Researcher: The target is a peptidylprolyl isomerase: MGVHVETIAPGDGRTFPKRGQTCVVHYTGMLEDGKKFDSSRDRNKPFKFVMGKQEVIRGWEEGVAQMSVGQRAKMTISPDYAYGSTGHPGIIPPNATLIFDVELMKLE

The starting binder is this nanobody: QVQLQESGGGLVQPGGSLRLSCAASGSVDEILGMGWYRQPPGKQREWVATILNNGRILYADSVKGRFAISRDNAKNTVYLQMNDLKPEDTAVYYCNAFMAVSESWGQGTQVTVSS

A model of the two together, with the target as the first chain:
């Protein structure tokens, strides 16, 4: 299944992340039932990662690569592109599908 | 990015105690929880204990009542106090930090429980 990207708000349609660029995002992470487990918006601080450096789960590398600057999207990520059968006790159940509301703010 | 440094492993006799430490550095404000895993000789890595940012603590059944996880927020350090150690507790112990879209592992520290 991998990652499915549904646009909530369009981006510029032209500026996409390249390998080595820093992606600056806001996100809210949820379980399949809608329960939030984290949000960068709650910290009032954007999250940053470098595309193509395996700093994030595979679903994010593939999902955010499909987004243009300014885009806000719902990313649905299968367990094998996230935390698999292991999960994380108390936060992510085993074999959990993860849902992220992600906004690509800018590239640096 | 979060870096983890473990310490405190060693050789101990059955019934003895050890205290493991794991210091976190880097983007520590992104951490949702920290915990300990272990890999016994010839076996798959298994979960031991977790402490979440909200203070909730969880243990594997095999260590309840013998192990205690705790956190010093000022030092960004978690501890695993291991009491009444048994030969079955022999393993490499790994610290783990969980963020929403990534995780970090320490290098591992050897715990050997033997006469």
């Amino acid at each position: 299944m991998g990652v499915h990207v549904e646009t909530i708000a369009p981006g510029d349609g032209r500026t996409f992340p390249k390998r080595g660029q820093t992606c600056v995002v806001h996100y809210t992470g949820m379980l399949e039932d809608g329960k939030k487990f984290d949000s960068s918006r709650d910290r009032n601080k954007p999250f940053k990662f470098v595309m193509g450096k395996q700093e994030v789960i595979r679903g994010w590398e593939e999902g955010v690569a499909q987004m243009s600057v300014g885009q806000r999207a719902k990313m649905t990520i299968s367990p094998d592109y996230a935390y698999g059968s292991t999960g994380h006790p108390g936060i992510i159940p085993p074999n959990a599908t993860l849902i992220f509301d992600v906004e690509l703010m800018k590239l640096e | 990015q979060v870096q983890l440094q473990e310490s405190g492993g060693g050789l101990v006799q059955p019934g003895g105690s050890l205290r493991l430490s794991c210091a976190a550095s880097g983007s520590v404000d992104e951490i949702l929880g920290m915990g300990w895993y272990r890999q016994p000789p010839g076996k798959q890595r298994e979960w031991v204990a977790t402490i979440l940012n909200n203070g909730r603590i969880l243990y594997a059944d095999s260590v309840k009542g013998r192990f205690a996880i705790s956190r010093d927020n000022a030092k960004n350090t978690v501890y695993l106090q291991m009491n009444d150690l048994k030969p079955e507790d022999t393993a490499v112990y790994y610290c783990n930090a969980f963020m929403a879209v990534s995780e970090s592992w320490g290098q591992g520290t050897q715990v050997t429980v033997s006469s």

How does it sit?

Modeller: The structures are predictions, and every effect on binding comes from calculation rather than experiment. Numbering runs sequentially along each chain, without an antibody scheme.

The binder's CDR3 puts A100 against target Y27, F37 and D38, and V101 against target F47, V56, W60 and F100, a largely aromatic pocket. The loop's backbone hydrogen bonds to target I57 and Y83. Binder F98, E103, L32, W47, L52 and L58 gather around the target loop carrying H88 to I91. Elsewhere, binder Q1 hydrogen bonds to target E55, and binder D29 pairs with target K45.

Researcher: Taking that as the baseline, what about G33A+E103D? Binder G33 grazes target I91, and E103 hydrogen bonds to target H88.

Modeller: Predicted binding is essentially unchanged, so the baseline stays. Alanine still only brushes I91, while aspartate keeps the hydrogen bond and rests against H88. The shorter acid apparently does the same job.

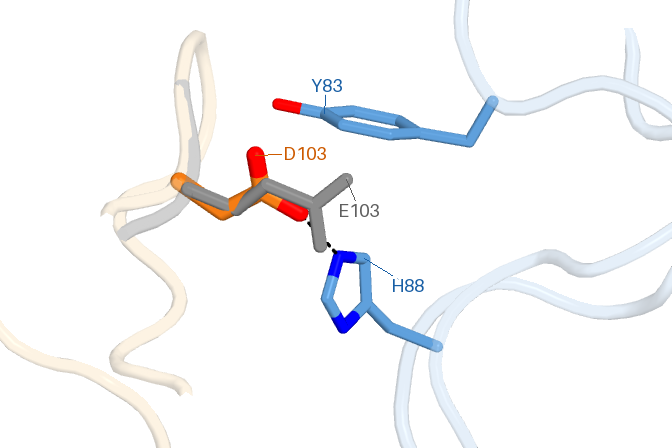
E103D near target Y83 and H88, with the old side chain gray, the new one orange and target residues blue. In every panel, a dashed line is a polar contact in that particular model; some don't hold up in repeat predictions, and the text doesn't count them.

Researcher: And F98L+V101T? Binder F98 lies against target Y83, H88, I91 and I92, and V101 occupies the aromatic pocket.

Modeller: This mutant scores above the start and becomes the baseline. Leucine keeps those neighbours except I92. Threonine trades target F100 for Y27 and retains the backbone bond to I57, while binder Y37 gains a hydrogen bond to target H88. Threonine has valine's branched shape, and a smaller residue at 98 may let the loop settle, but neither change can be credited alone.

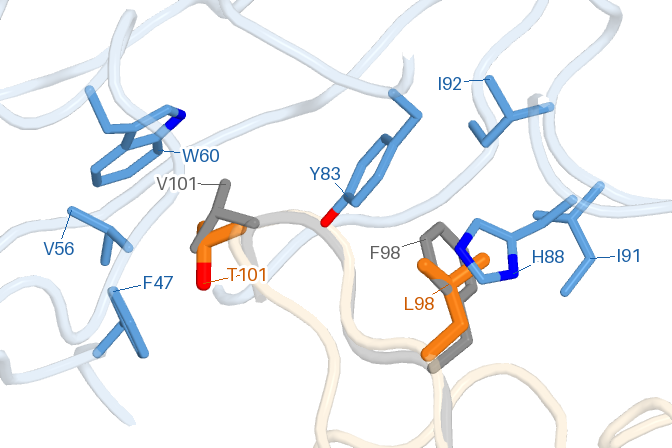
F98L+V101T with target F47, V56, W60, Y83, H88, I91 and I92.

Researcher: Binder A100 now touches target Y27, F37, D38 and F100. What does A100N do?

Modeller: It brings a large predicted loss and is dropped. No reliable bound arrangement emerges, so there are no new contacts to read. Probably a larger, polar amide does not fit among those aromatic rings.

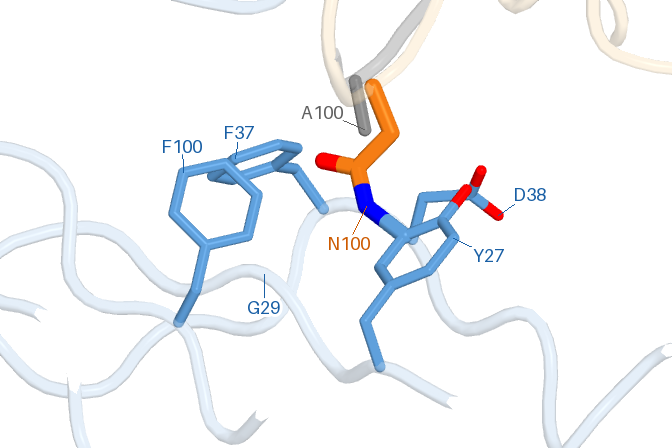
A100N among target Y27, F37, D38 and F100.

Researcher: What about T101Y+S102H? Binder T101 meets target Y27, F47, V56 and W60, and the S102 backbone bonds to target Y83.

Modeller: The calculation disfavors the pair, and the baseline holds. Tyrosine keeps threonine's partners, and histidine adds packing against target E55 and V56, plus a hydrogen bond to the E55 backbone. The contacts don't explain the loss, though crowding by the bulky rings is possible.

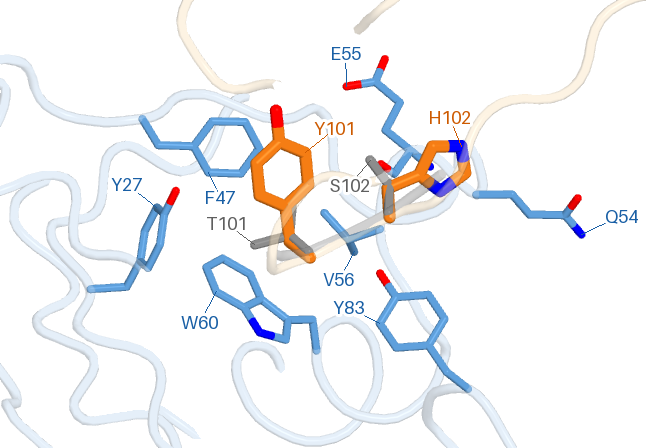
T101Y+S102H with target Y27, F47, E55, V56, W60 and Y83.

Researcher: Binder L32 in CDR1 covers target F37, D38 and I91, and L52 in CDR2 covers target G90 and I91. How does L32A+L52N fare?

Modeller: Predicted binding is sharply reduced, so both leucines stay. Alanine hardly reaches F37 and I91, and asparagine keeps only I91. New hydrogen bonds from binder T50 and N96 to the target loop don't compensate. Lost hydrophobic cover is the likely cause, with each change's share unknown.

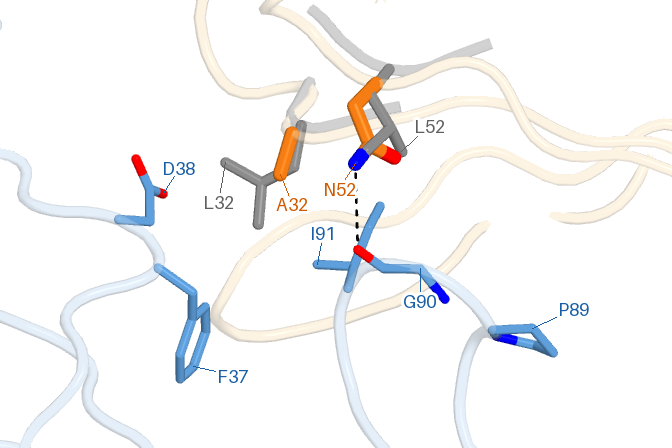
L32A+L52N beside target F37, D38, G90 and I91.

Researcher: And G33Y+L98F? Binder G33 skims target I91, while L98 rests on target Y83, H88 and I91.

Modeller: It scores far below the baseline and is set aside. Tyrosine hydrogen bonds to H88 and presses on it and I91, and phenylalanine regains target I92. However, binder L32 loses target F37 and I91, and binder L52 loses target G90. The added bulk may displace those leucines.

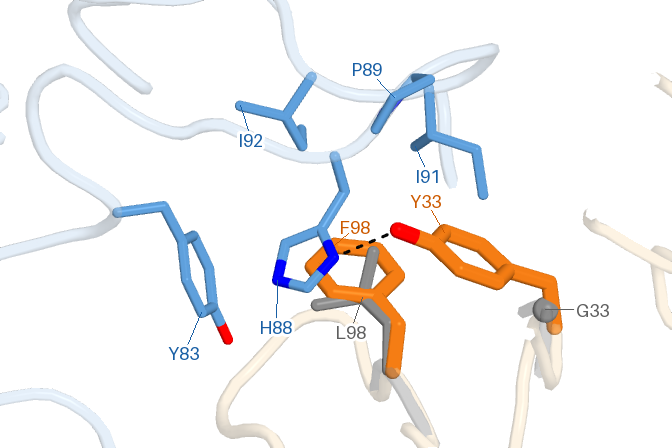
G33Y+L98F against target Y83, H88, I91 and I92.

Researcher: What of L58I+T101V? Binder L58 sits on target G90, and T101 is in the pocket, touching target Y27 among others.

Modeller: That is a predicted loss, and neither change is kept. Isoleucine only brushes target P89 and G90, valine swaps Y27 back for target F100, and binder Q1 stops packing against target E55. This fits a preference for threonine at 101, but looser packing at 58 could also account for it.

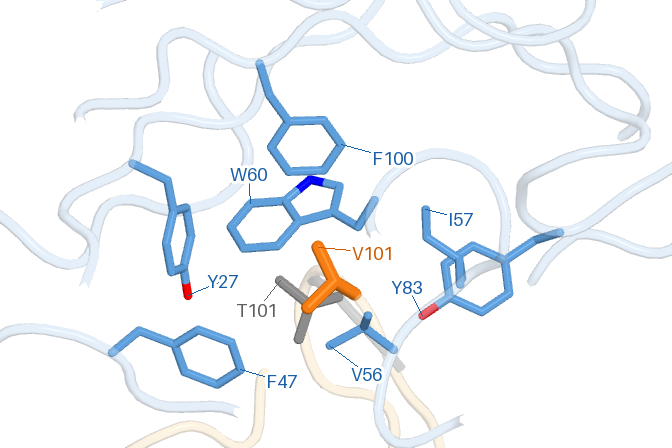
T101V among target Y27, F47, V56, W60 and F100.

Researcher: Binder E103 lies along target Y83 and H88, hydrogen bonding to the histidine. What happens with E103G?

Modeller: The calculation strongly disfavors it, so glutamate stays. Glycine retains just a faint contact with Y83, and binder T101 loses target V56. Beyond removing contacts, glycine may make CDR3 too flexible, which would explain an effect reaching the pocket.

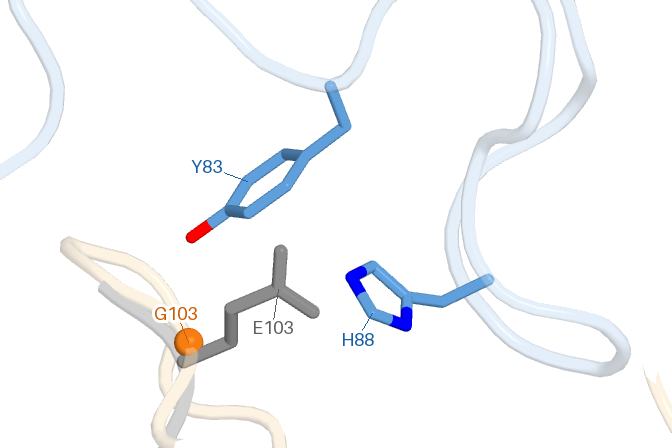
E103G beside target Y83 and H88.

Researcher: How about D29S+L58F? Binder D29 forms the salt bridge with target K45, and L58 contacts target G90.

Modeller: This mutant scores far below the baseline and is discarded. Serine has no lasting contact, while phenylalanine still lies on G90 and binder N96 gains a hydrogen bond to target H88. Losing the charge pair seems the likelier cause, although the larger ring may contribute.

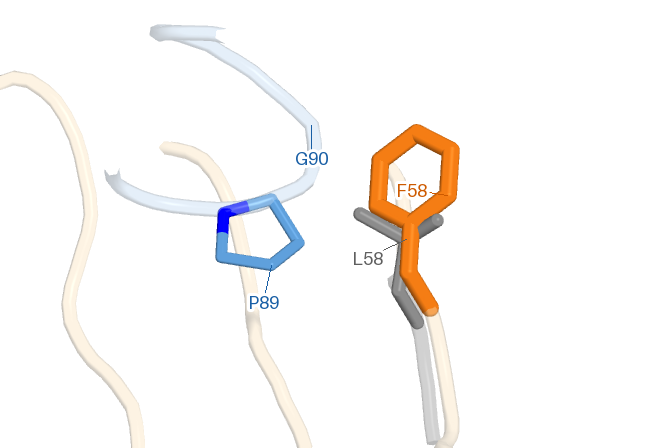
L58F next to target P89 and G90.

Researcher: And L32N+A100I? Both binder residues touch target F37 and D38, with L32 also on target I91 and A100 on target Y27 and F100.

Modeller: Predicted binding is greatly reduced, and the baseline stands. The binder cannot be placed with confidence. Isoleucine may overfill alanine's space, and asparagine may be a poor substitute for a greasy leucine, but the effects can't be separated.

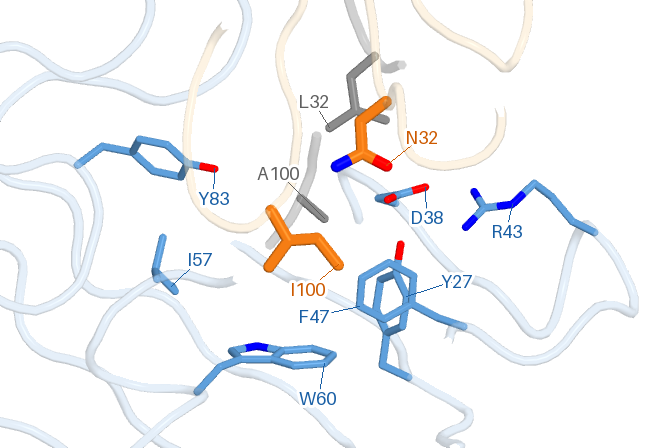
L32N+A100I with target Y27, D38, F47, W60 and Y83.

Researcher: What does S102P+E103P do? The binder's S102 backbone bonds to target Y83, and E103 contacts target Y83 and H88.

Modeller: It gives a heavy predicted loss and is not kept. There is no trustworthy model of this complex. Proline restricts the backbone and removes its amide hydrogen, so consecutive prolines plausibly spoil the shape and hydrogen bonding of CDR3.

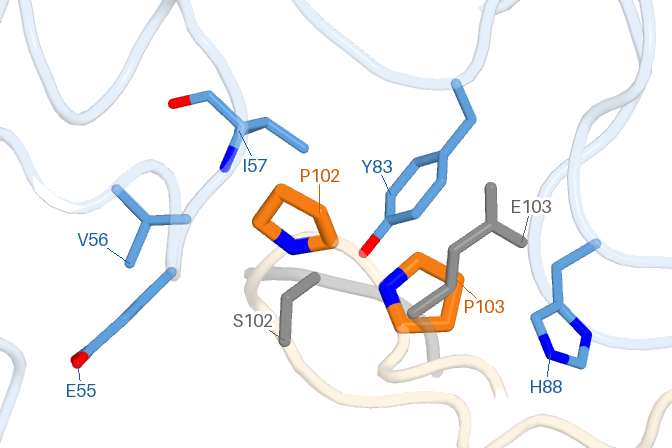
S102P+E103P near target E55, V56, I57, Y83 and H88.

Researcher: What about L98N alone? That binder leucine touches target Y83, H88 and I91.

Modeller: Predicted binding is improved, and N98 joins T101 in the baseline. Asparagine packs against H88 and hydrogen bonds to it. New backbone bonds link binder M99 to H88 and binder A100 to Y83. Meanwhile binder Y37 and E103 give up their bonds to H88, and binder L32 leaves target F37. A compact polar side chain seems to suit the histidine and let the backbone engage more closely.

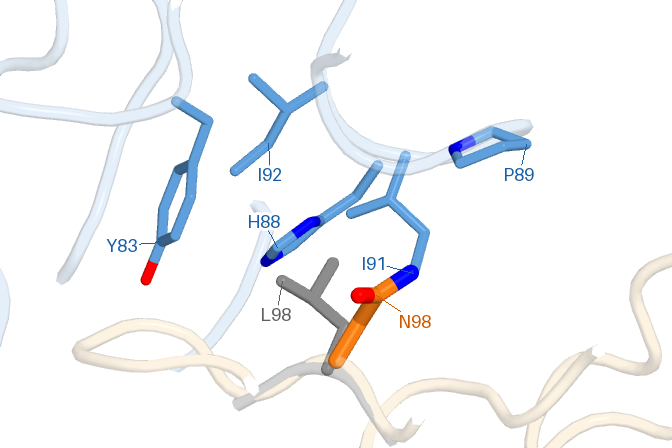
L98N with target Y83, H88, P89, I91 and I92.

Researcher: Binder A100 now nestles against target Y27, F37 and D38, its backbone bonded to target Y83. How does A100V fare?

Modeller: It is strongly disfavored by the calculation, so alanine remains. Valine keeps F37 and the Y83 bond but meets target I92 and F100 in place of Y27 and D38. Some contacts return nearby, yet binder M99 loses its backbone bonds and T101 loses target V56. Even modest extra bulk appears to lever the loop out of position.

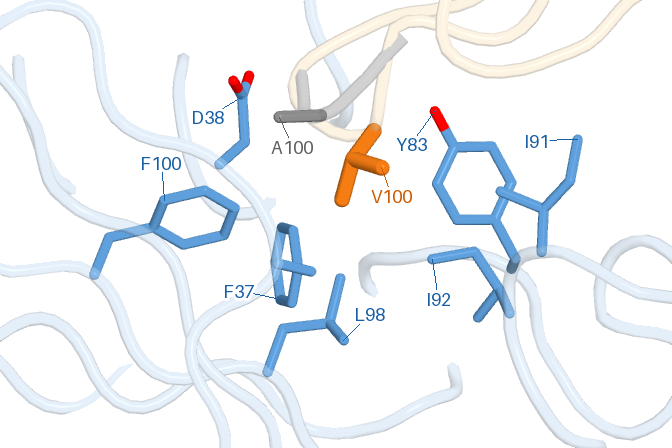
A100V among target F37, D38, Y83, I92 and F100.

Researcher: And L32I, where the binder's leucine lies against target D38 and I91?

Modeller: It scores about level with the baseline, which keeps leucine. Isoleucine reaches the same partners, although binder E103 slips off target Y83. Hydrophobic bulk may matter more here than exact branching.

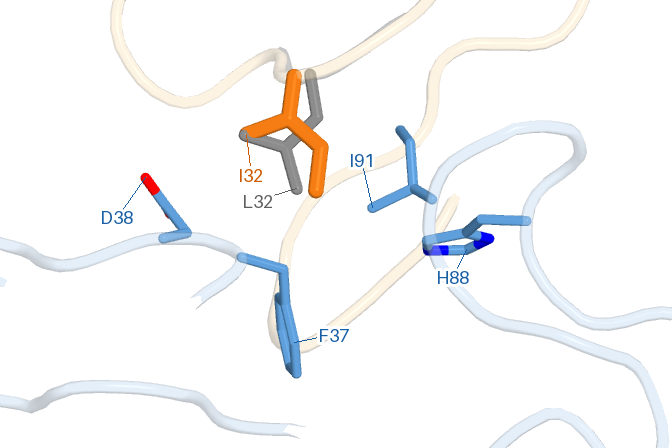
L32I beside target F37, D38, H88 and I91.

Researcher: Binder R56 in CDR2 only grazes target G90. What about R56K?

Modeller: Predicted binding is much the same, and arginine stays. Lysine makes no persistent contact, so this position probably contributes little with either positive side chain.

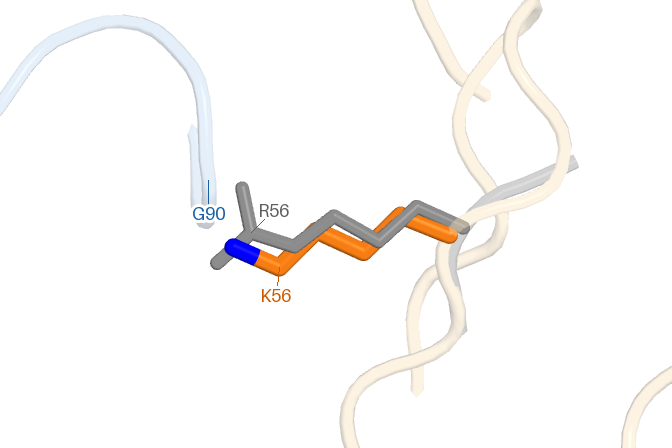
R56K near target G90.

Researcher: What about G33S+E103S? Binder G33 brushes target I91, and E103 now rests on target Y83.

Modeller: The calculation favors this mutant, making it the baseline. S33 still just brushes I91, S103 lightly touches target Y83 and H88, and binder L52 loses target G90. These contacts don't explain the gain, and neither change is isolated. With binder N98 engaging H88, glutamate may be dispensable, while serine would keep the backbone less floppy than glycine does.

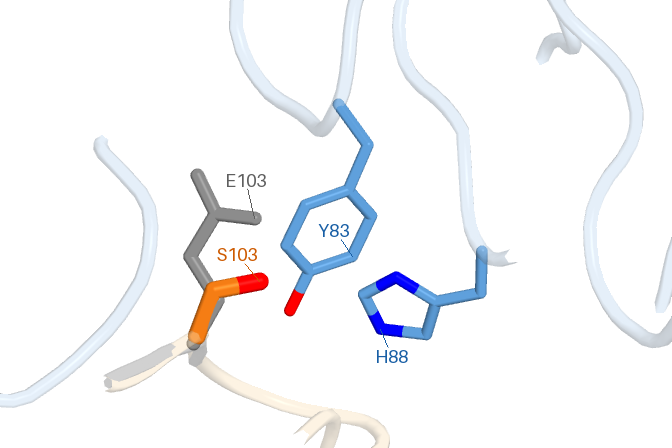
E103S beside target Y83 and H88.

Researcher: Which design comes out best overall?

Modeller: The one carrying G33S+F98N+V101T+E103S scores far above the start, with a confidently predicted interface: QVQLQESGGGLVQPGGSLRLSCAASGSVDEILSMGWYRQPPGKQREWVATILNNGRILYADSVKGRFAISRDNAKNTVYLQMNDLKPEDTAVYYCNANMATSSSWGQGTQVTVSS

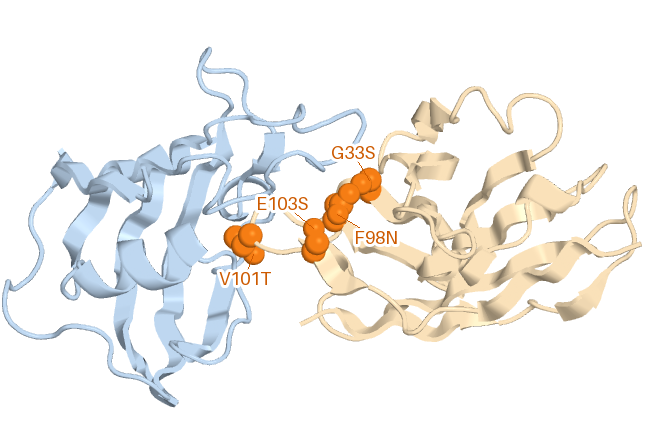
The whole final complex, with the target pale blue, the binder pale orange and side chains that differ from the start as orange spheres.

Researcher: So what does this target want from a binder?

Modeller: The predictions favor compact CDR3 side chains around a backbone that, from binder M99 to S102, hydrogen bonds to target I57, Y83 and H88. That means asparagine at 98 to engage the histidine, alanine at 100 where space looks tight, and probably threonine at 101 in the aromatic pocket. Serines at binder 33 and 103 are favored together in that setting.

Around this core, they favor keeping an aliphatic residue at binder 32, leucines at 52 and 58, and an acid at 29 facing target K45, though the losses supporting these all come from paired changes.

They disfavor enlarging binder 100 or putting glycine at 103. They also disfavor the paired prolines at 102 and 103, and the paired rings at 33 and 98 or at 101 and 102. Here, extra side-chain contact often comes with weaker predicted binding, and keeping the loop well seated appears to matter more.